# A helical minibinder against a YdbS-like PH domain

An isoleucine on a surface loop is the landmark of this site on a YdbS-like PH domain-containing protein from Actinomycetota. The binder is a helical miniprotein of 71 residues. All structures and binding effects described here are computed, and none is measured.

Target sequence: MEHNRPLAQGAGTNVVVNVYPDRVELVSGWQGQNVVAVGLRQVVDATVRGVINATLIIETNDGRRMDVERMALPDARQVKEAIERQKKTAGLYE

Starting binder: DDELEDLEVTDEDVEEAREFLAEAREVAAFIARNGADSPASREFMARNPYLIGYLVRTRRTAAAILARRRQ

The predicted pose of the binder on its target:
Amino acid sequence: MEHNRPLAQGAGTNVVVNVYPDRVELVSGWQGQNVVAVGLRQVVDATVRGVINATLIIETNDGRRMDVERMALPDARQVKEAIERQKKTAGLYE
Amino acid sequence: DDELEDLEVTDEDVEEAREFLAEAREVAAFIARNGADSPASREFMARNPYLIGYLVRTRRTAAAILARRRQ
Repeated sequence: MEHNRPLAQGAGTNVVVNVYPDRVELVSGWQGQNVVAVGLRQVVDATVRGVINATLIIETNDGRRMDVERMALPDARQVKEAIERQKKTAGLYE
Repeated sequence: DDELEDLEVTDEDVEEAREFLAEAREVAAFIARNGADSPASREFMARNPYLIGYLVRTRRTAAAILARRRQ
């Protein structure tokens, strides 16, 4: 049960997204004091929009949409791919 | 590098790249003026913990966009 090192990490200017085997965490606040966690079972879609101000958009099965703005494009794509890979590996893509 | 290979560069992308580089230059000037180890610079980076990383990793993309717009 190793949870202290994410499988993938990407940062917007005020938010860090960490991908773990079972969940995605959004860490914010200037000292990292705010953490929002979403189980991978709840994630129905992860998309990247834009180039310079790339935005990672995470949608959940209960209708929430979480936008991580101002990510470096490679970071946003890496996180999206990690989420998709984990869902496929765990058989969660339905 | 190849992240831009299939992208159609729009006027909006160019404008955002210019604004990005202006912001990056202003941040660099602030740090240089105060010194990276100064209290002002340390507080700025603590308040904006991810900004420098974003600026560093996005600079190549912004330069590539502007280079494609030039001949």

That isoleucine, target Ile52, lies against binder helices 1 and 3, with Val51 beside it. Target Arg70 and Asp75 form salt bridges with binder Glu23 and Arg57, while target Arg77 meets the binder's N-terminal loop. Binder Tyr50 rests on the target strands at Ala11 and Val16.

Every change below is in the binder. Each mutant is built from, and compared with, the current lead, initially the starting binder.

## Helix 3 and the N-terminal loop

The first mutant is Gly53→Trp + Tyr54→Phe. Gly53 has no steady contact, whereas Tyr54 touches target Thr13, Arg70, Met71 and Ala72 and hydrogen-bonds to Asn53 and the Ile52 backbone. Computed binding goes up, and this becomes the current lead. Trp53 covers target Gln9, Gly10 and Ala11 and hydrogen-bonds to Asp75, while Phe54 stays against Arg70 through Ala72 without the hydrogen bonds. The indole plausibly fills vacant space over small strand residues, although either change could contribute.

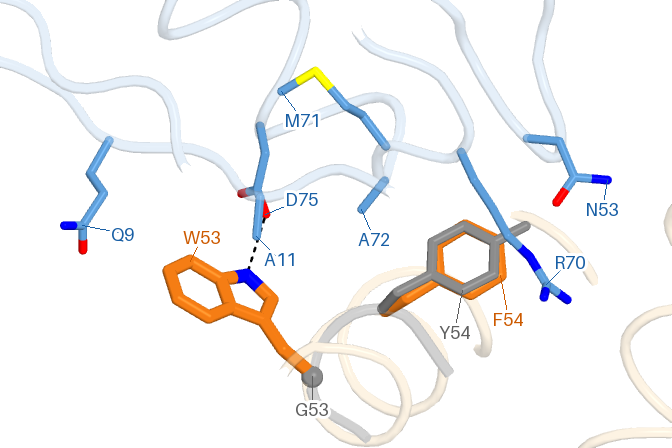
Gly53→Trp + Tyr54→Phe near target Gln9, Ala11, Arg70 and Asp75, with old side chains gray, new ones orange and target residues blue. Each close-up shows one of several predicted models, with close polar atoms joined by dashes; the text counts only contacts that most of the models share.

In Glu3→Ile + Thr58→Ser, the outgoing glutamate touches target Pro74 and makes a backbone hydrogen bond to Arg77, and the threonine grazes Ile52 and Ala72. The pair is predicted to be helpful and is carried forward. Ile3 keeps the backbone bond, and Ser58 remains peripheral. Binder Thr61 gains target Val51 and Ile52 as binder Ile65 leaves Ile52, so helix 3 may settle differently.

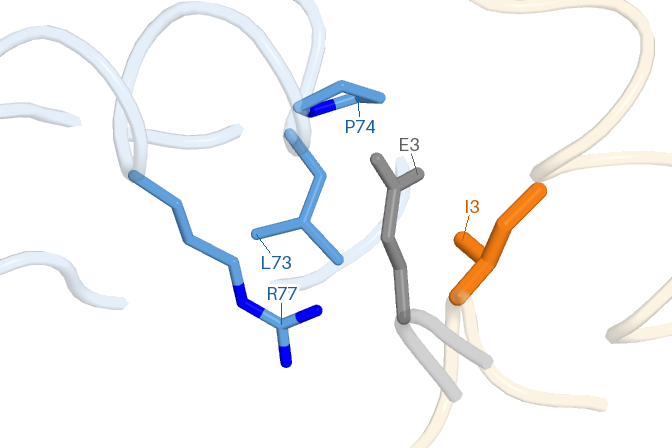
Glu3→Ile beside target Leu73, Pro74 and Arg77.

Asp2→Gly + Leu7→Pro + Ser58→Trp + Ile65→Ser replaces two residues that rest on target Val51, Leu7 and Ile65. Asp2 only brushes Arg77, and Ser58 brushes Ile52 and Ala72. The combination is predicted to destabilize the complex severely, and no reliable binding arrangement emerges. Lost nonpolar cover over Val51 or crowding by the tryptophan could be responsible.

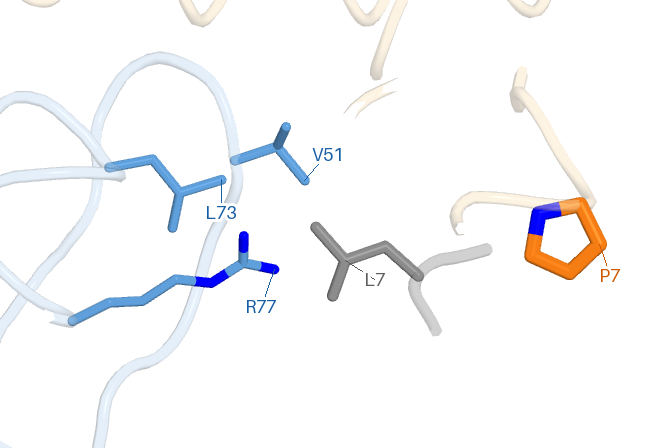
Leu7→Pro overlaid on the lead's pose, near target Val51, Leu73 and Arg77.

## Around target Ile52, Arg70 and Asp75

Phe20→Glu + Glu23→Tyr alters helix 1, where Phe20 lies against target Ile52 and Glu23 pairs with Arg70. Computed binding goes down sharply. Glu20 still reaches Ile52, but Tyr23 finds no steady partner. Placing a carboxylate against a hydrocarbon side chain and removing the polar partner of Arg70 are both plausible costs.

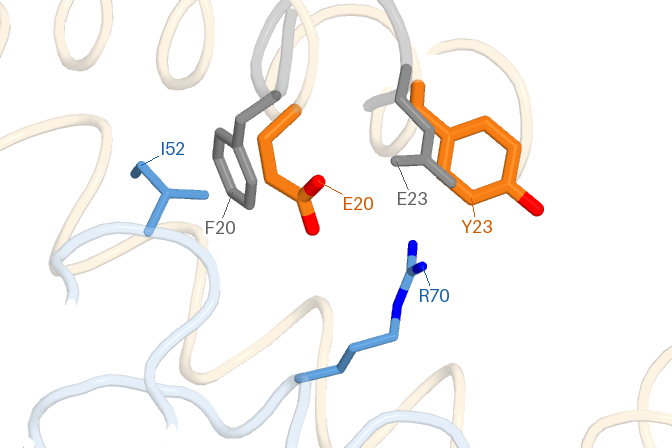
Phe20→Glu + Glu23→Tyr with target Ile52 and Arg70.

The next mutant is Glu5→Ala + Ile31→Leu + Arg57→Asn + Ile65→Val. Glu5 has a backbone hydrogen bond to target Arg77, Ile31 makes no steady contact, Arg57 forms a salt bridge with Asp75, and Ile65 touches Val51. These changes are predicted to stabilize the complex, and all four enter the current lead. Asn57 hydrogen-bonds to Asp75, Val65 meets Ile52, and neither Ala5 nor Leu31 engages the target. Binder Ala17 gains Ile52 and Trp53 gains Val16, while Thr61 loses Ile52. The shorter side chains may allow a closer fit, but no single change can be credited.

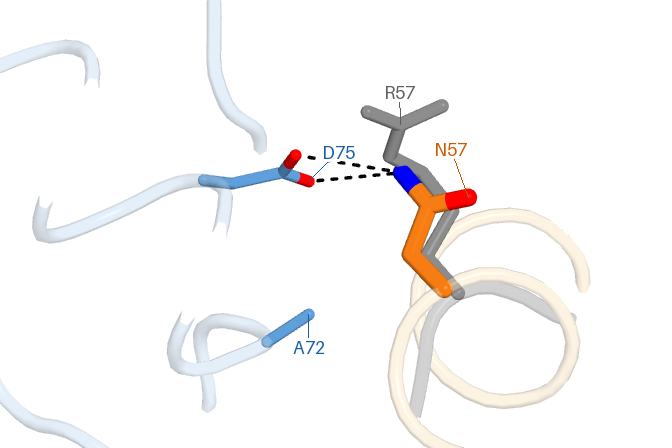
Arg57→Asn beside target Ala72 and Asp75.

Ala5→Leu + Phe20→Tyr + Phe54→Tyr + Val65→Glu involves an alanine without steady contacts and three residues bordering target Ile52, of which Phe54 also touches Arg70, Met71 and Ala72. It is predicted to be very harmful, and the binder can no longer be placed with confidence. Two hydroxyls and a carboxylate may be too much polarity around the isoleucine.

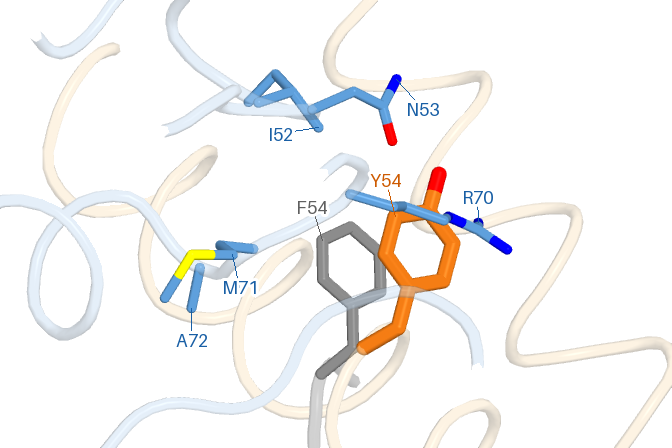
Phe54→Tyr superimposed on the lead's pose, with target Ile52, Asn53, Arg70, Met71 and Ala72.

In Leu7→Ile + Leu51→Tyr, the first leucine rests on target Val51 and the second just reaches Arg70. Computed binding drops steeply. The replacements keep those same contacts, yet binder Asn57 disengages from target Asp75 and Trp53 from Val16. The changes may disturb the seating of helix 3 indirectly.

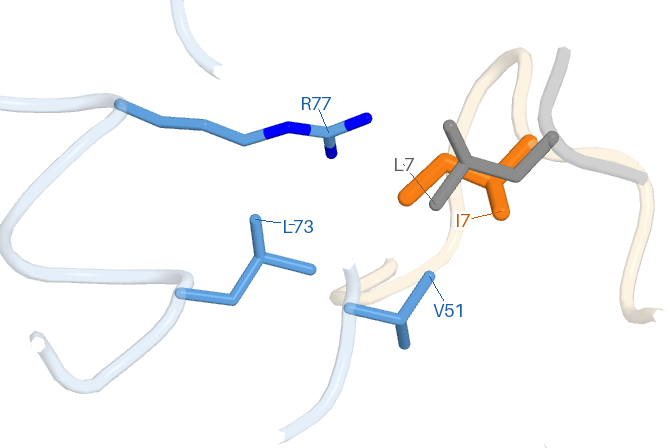
Leu7→Ile near target Val51, Leu73 and Arg77.

Glu16→His + Asn57→Met exchanges two hydrogen-bonding residues: Glu16 bonds to target Asn53 while touching Ile52, and Asn57 bonds to Asp75. The mutant is predicted to destabilize the complex strongly. His16 and Met57 still touch Ile52 and Asp75, respectively, but both hydrogen bonds vanish, and binder Phe20 leaves Ile52. Methionine cannot donate a side-chain hydrogen bond, so it probably covers the carboxylate without satisfying it.

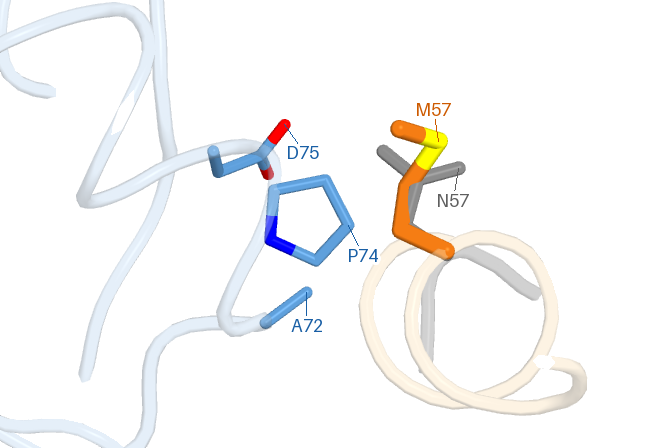
Asn57→Met with target Ala72, Pro74 and Asp75.

## The binder's loops and their neighbors

Ile3→Lys + Leu4→Phe sits in the N-terminal loop, where Ile3 makes the backbone hydrogen bond to target Arg77 and Leu4 skims Val51. Computed binding goes down. Lys3 loses that bond, and Phe4 has no steady contact. Repulsion between the lysine and Arg77 may contribute.

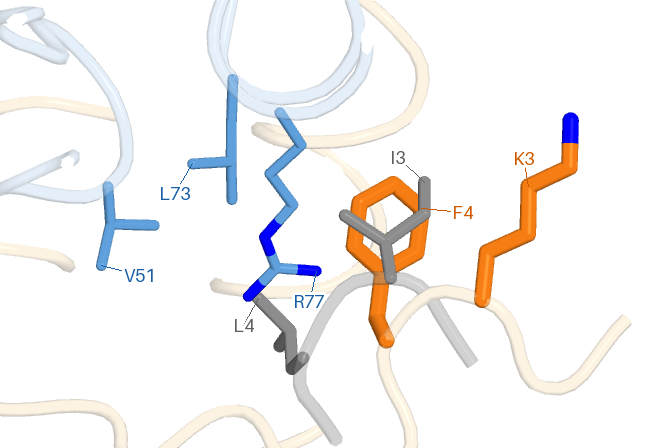
Ile3→Lys + Leu4→Phe near target Val51, Leu73 and Arg77.

Tyr50→Asn + Leu51→Tyr changes a ring that spans target Ala11, Asn14, Val15 and Val16, together with the leucine at the fringe of Arg70. The pair is predicted to be harmful. Asn50 reaches only Ala11 and Thr13, Tyr51 meets Thr13, and binder Trp53 loses Gln9 through Ala11. Asparagine is probably too small to cover this strand surface, and the tyrosine next door does not compensate.

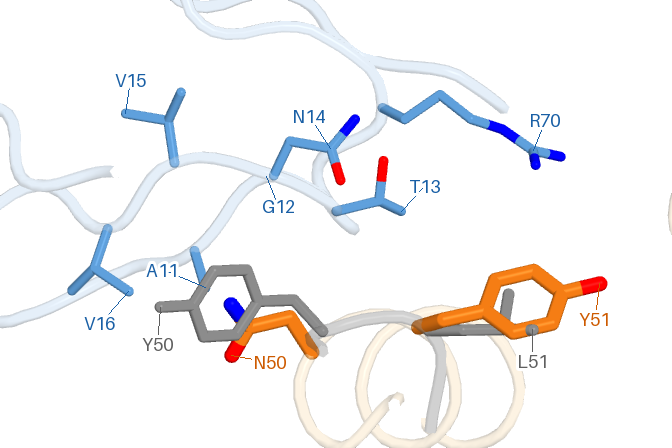
Tyr50→Asn + Leu51→Tyr beside target Ala11 through Val16 and Arg70.

Leu51→Tyr + Ala67→Arg again replaces the leucine that grazes target Arg70, this time with an alanine that has no steady contact. A large fall in computed binding follows. Tyr51 likewise only grazes Arg70, Arg67 finds no partner, and binder Asn57 fits less closely against Asp75. The contacts do not explain so large a loss, though every mutant carrying Tyr51 fares worse.

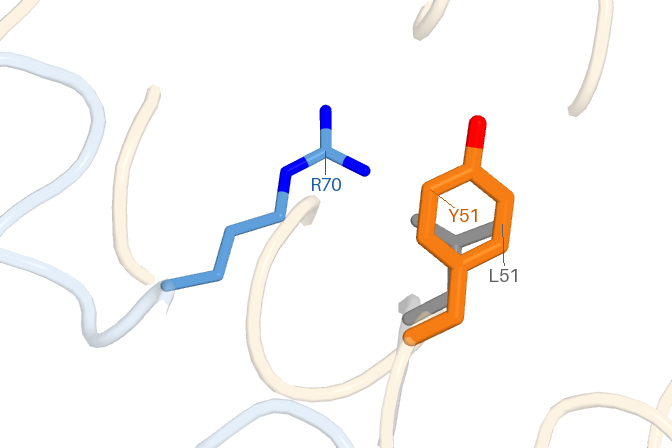
Leu51→Tyr beside target Arg70.

Leu7→Val + Asp13→Gln changes two residues in contact with target Val51. It is predicted to destabilize the complex. Gln13 keeps its contact, but Val7 hardly reaches Val51. Binder Asp6 gains a salt bridge to Arg77, while Trp53 loses Val16 and Asn57 loosens against Asp75. Since isoleucine at position 7 also accompanies a loss, leucine's shape may matter beyond its hydrophobicity.

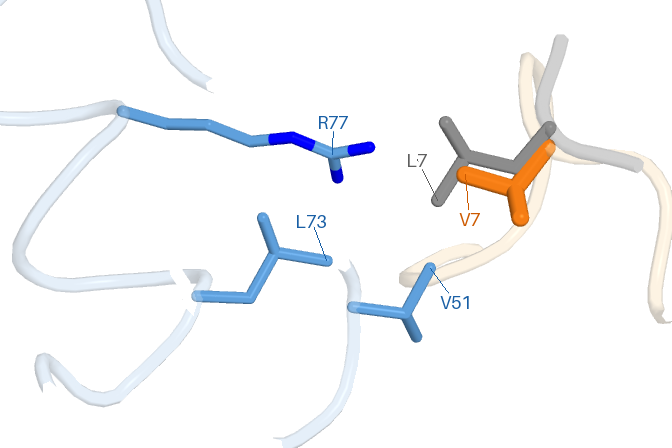
Leu7→Val near target Val51, Leu73 and Arg77.

In Tyr50→Phe + Ser58→Thr, the tyrosine covers target Ala11 and Asn14 through Val16, and the serine lightly touches Ile52 and Ala72. Computed binding declines. Phe50 keeps its partners except Val16, and Thr58 remains peripheral, but binder Trp53 also loses Val16 and Asn57 leaves Asp75. Either the missing hydroxyl or the added methyl could shift helix 3.

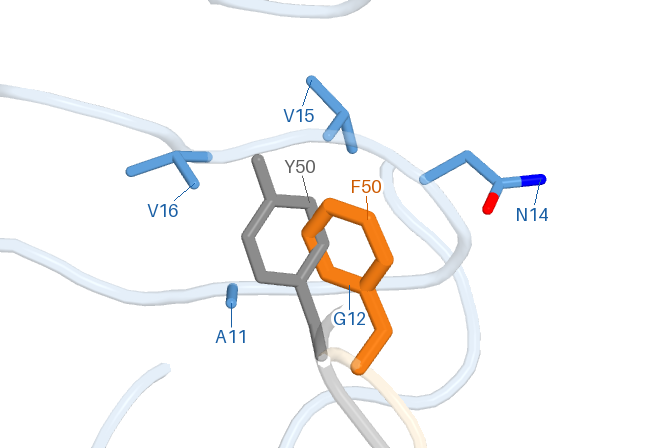
Tyr50→Phe with target Ala11, Gly12, Asn14, Val15 and Val16.

## The polar rim and the Met71 patch

Glu23→Gln + Asn57→Arg alters the salt bridge to target Arg70 and the hydrogen bond to Asp75. The exchange is predicted to be harmless, with binding about unchanged, and the current lead stays. Gln23 hydrogen-bonds to Arg70, and Arg57 restores a salt bridge to Asp75. Both target charges seem to accept either a neutral polar partner or an opposite charge, although the two effects could cancel.

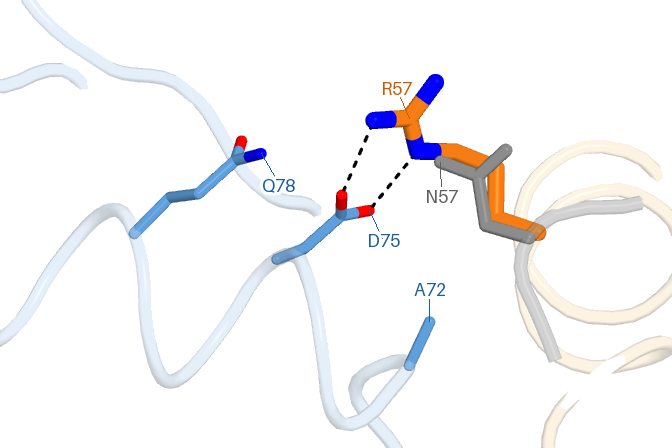
Asn57→Arg with target Ala72, Asp75 and Gln78.

Phe54→Tyr + Ala62→Ser adds hydroxyls to the ring contacting target Ile52, Arg70, Met71 and Ala72, and to an alanine at the edge of Ile52. Computed binding goes down substantially. Tyr54 hydrogen-bonds to target Asn53 and the Ile52 backbone, and binder Ser58 also bonds to that backbone, while Ser62 stays marginal. Binder Trp53 loses Val16 and Asn57 loosens against Asp75. The new bonds may not repay the cost of shedding water from polar groups.

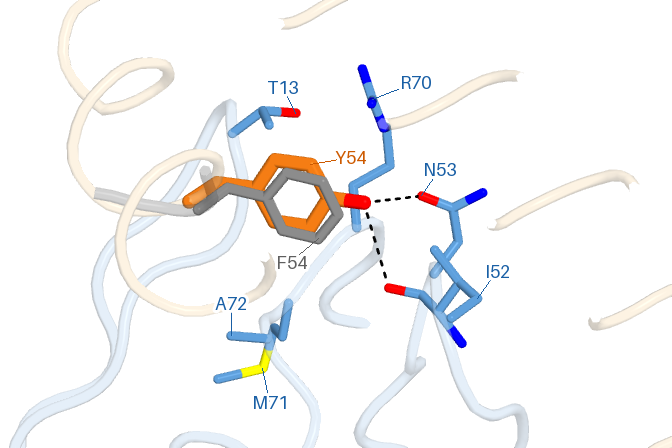
Phe54→Tyr among target Thr13, Ile52, Asn53, Arg70, Met71 and Ala72.

Ala17→Gln + Phe54→Tyr combines the same ring change with replacement of an alanine lying against target Ile52. This mutant is predicted to be markedly harmful. Gln17 still touches Ile52, Tyr54 makes the same hydrogen bonds, and binder Trp53 again loses Val16. Glutamine may crowd the site, but the recurring losses with Tyr54 suggest that a nonpolar ring fits better.

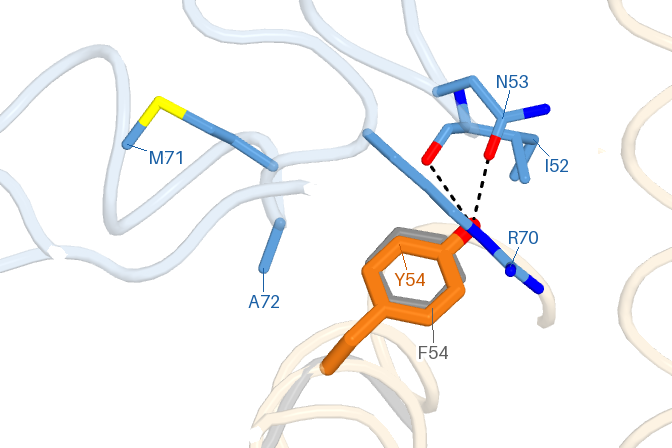
Phe54→Tyr beside target Ile52, Asn53, Arg70, Met71 and Ala72.

Leu7→Trp + Tyr50→Phe + Phe54→Pro + Val65→Trp changes residues touching, respectively, target Val51, the strands at Ala11 and Val16, the Met71 patch, and Ile52. It is predicted to destabilize the complex greatly, and its placement on the target is uncertain. Proline removes a central ring and may distort helix 3, while the tryptophans may be too bulky for the Val51–Ile52 loop.

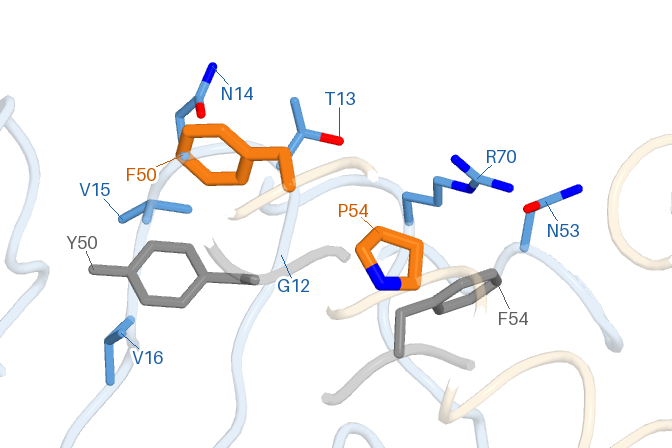
Tyr50→Phe + Phe54→Pro laid onto the lead's pose, with target Gly12 through Val16, Asn53 and Arg70.

## The whole interface

The best design carries Glu3→Ile + Glu5→Ala + Ile31→Leu + Gly53→Trp + Tyr54→Phe + Arg57→Asn + Thr58→Ser + Ile65→Val. Its predicted binding is far better than that of the starting binder, and its interface is modelled with confidence.

Final binder: DDILADLEVTDEDVEEAREFLAEAREVAAFLARNGADSPASREFMARNPYLIWFLVNSRRTAAAVLARRRQ

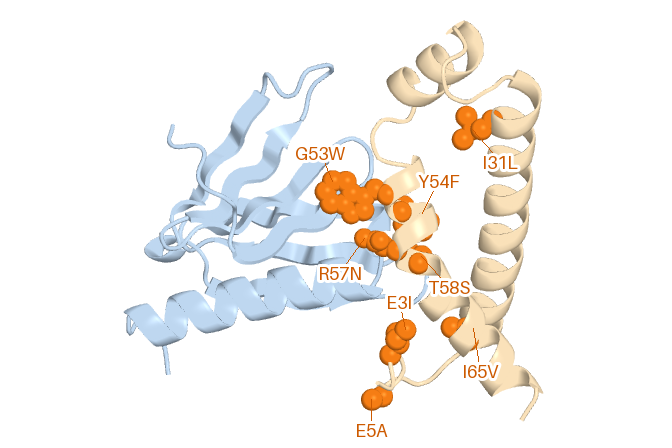
The final complex, with the target pale blue, the binder pale orange and side chains that differ from the start as orange spheres.

Because every mutant combines changes, preferences at individual positions are inferences. The predictions favor largely nonpolar cover for target Val51 and Ile52, supplied by binder Leu7, Ala17, Phe20, Thr61 and Val65. They also favor three aromatic side chains: binder Tyr50 over target Ala11 and Asn14 through Val16, Trp53 over Gln9 through Ala11, and Phe54 between Ile52 and Arg70 through Ala72.

At the rim, the predictions favor hydrogen-bonding partners: binder Glu16 for target Asn53, glutamate or glutamine at 23 for Arg70, asparagine or arginine at 57 for Asp75, and the backbone of residue 3 for Arg77. They disfavor mutants that add polarity around Ile52, replace Leu7 or Tyr50, put lysine at 3 or tyrosine at 51, or introduce proline or tryptophan around the Val51–Ile52 loop. Tyrosine at 54 is also disfavored, even where it forms additional hydrogen bonds.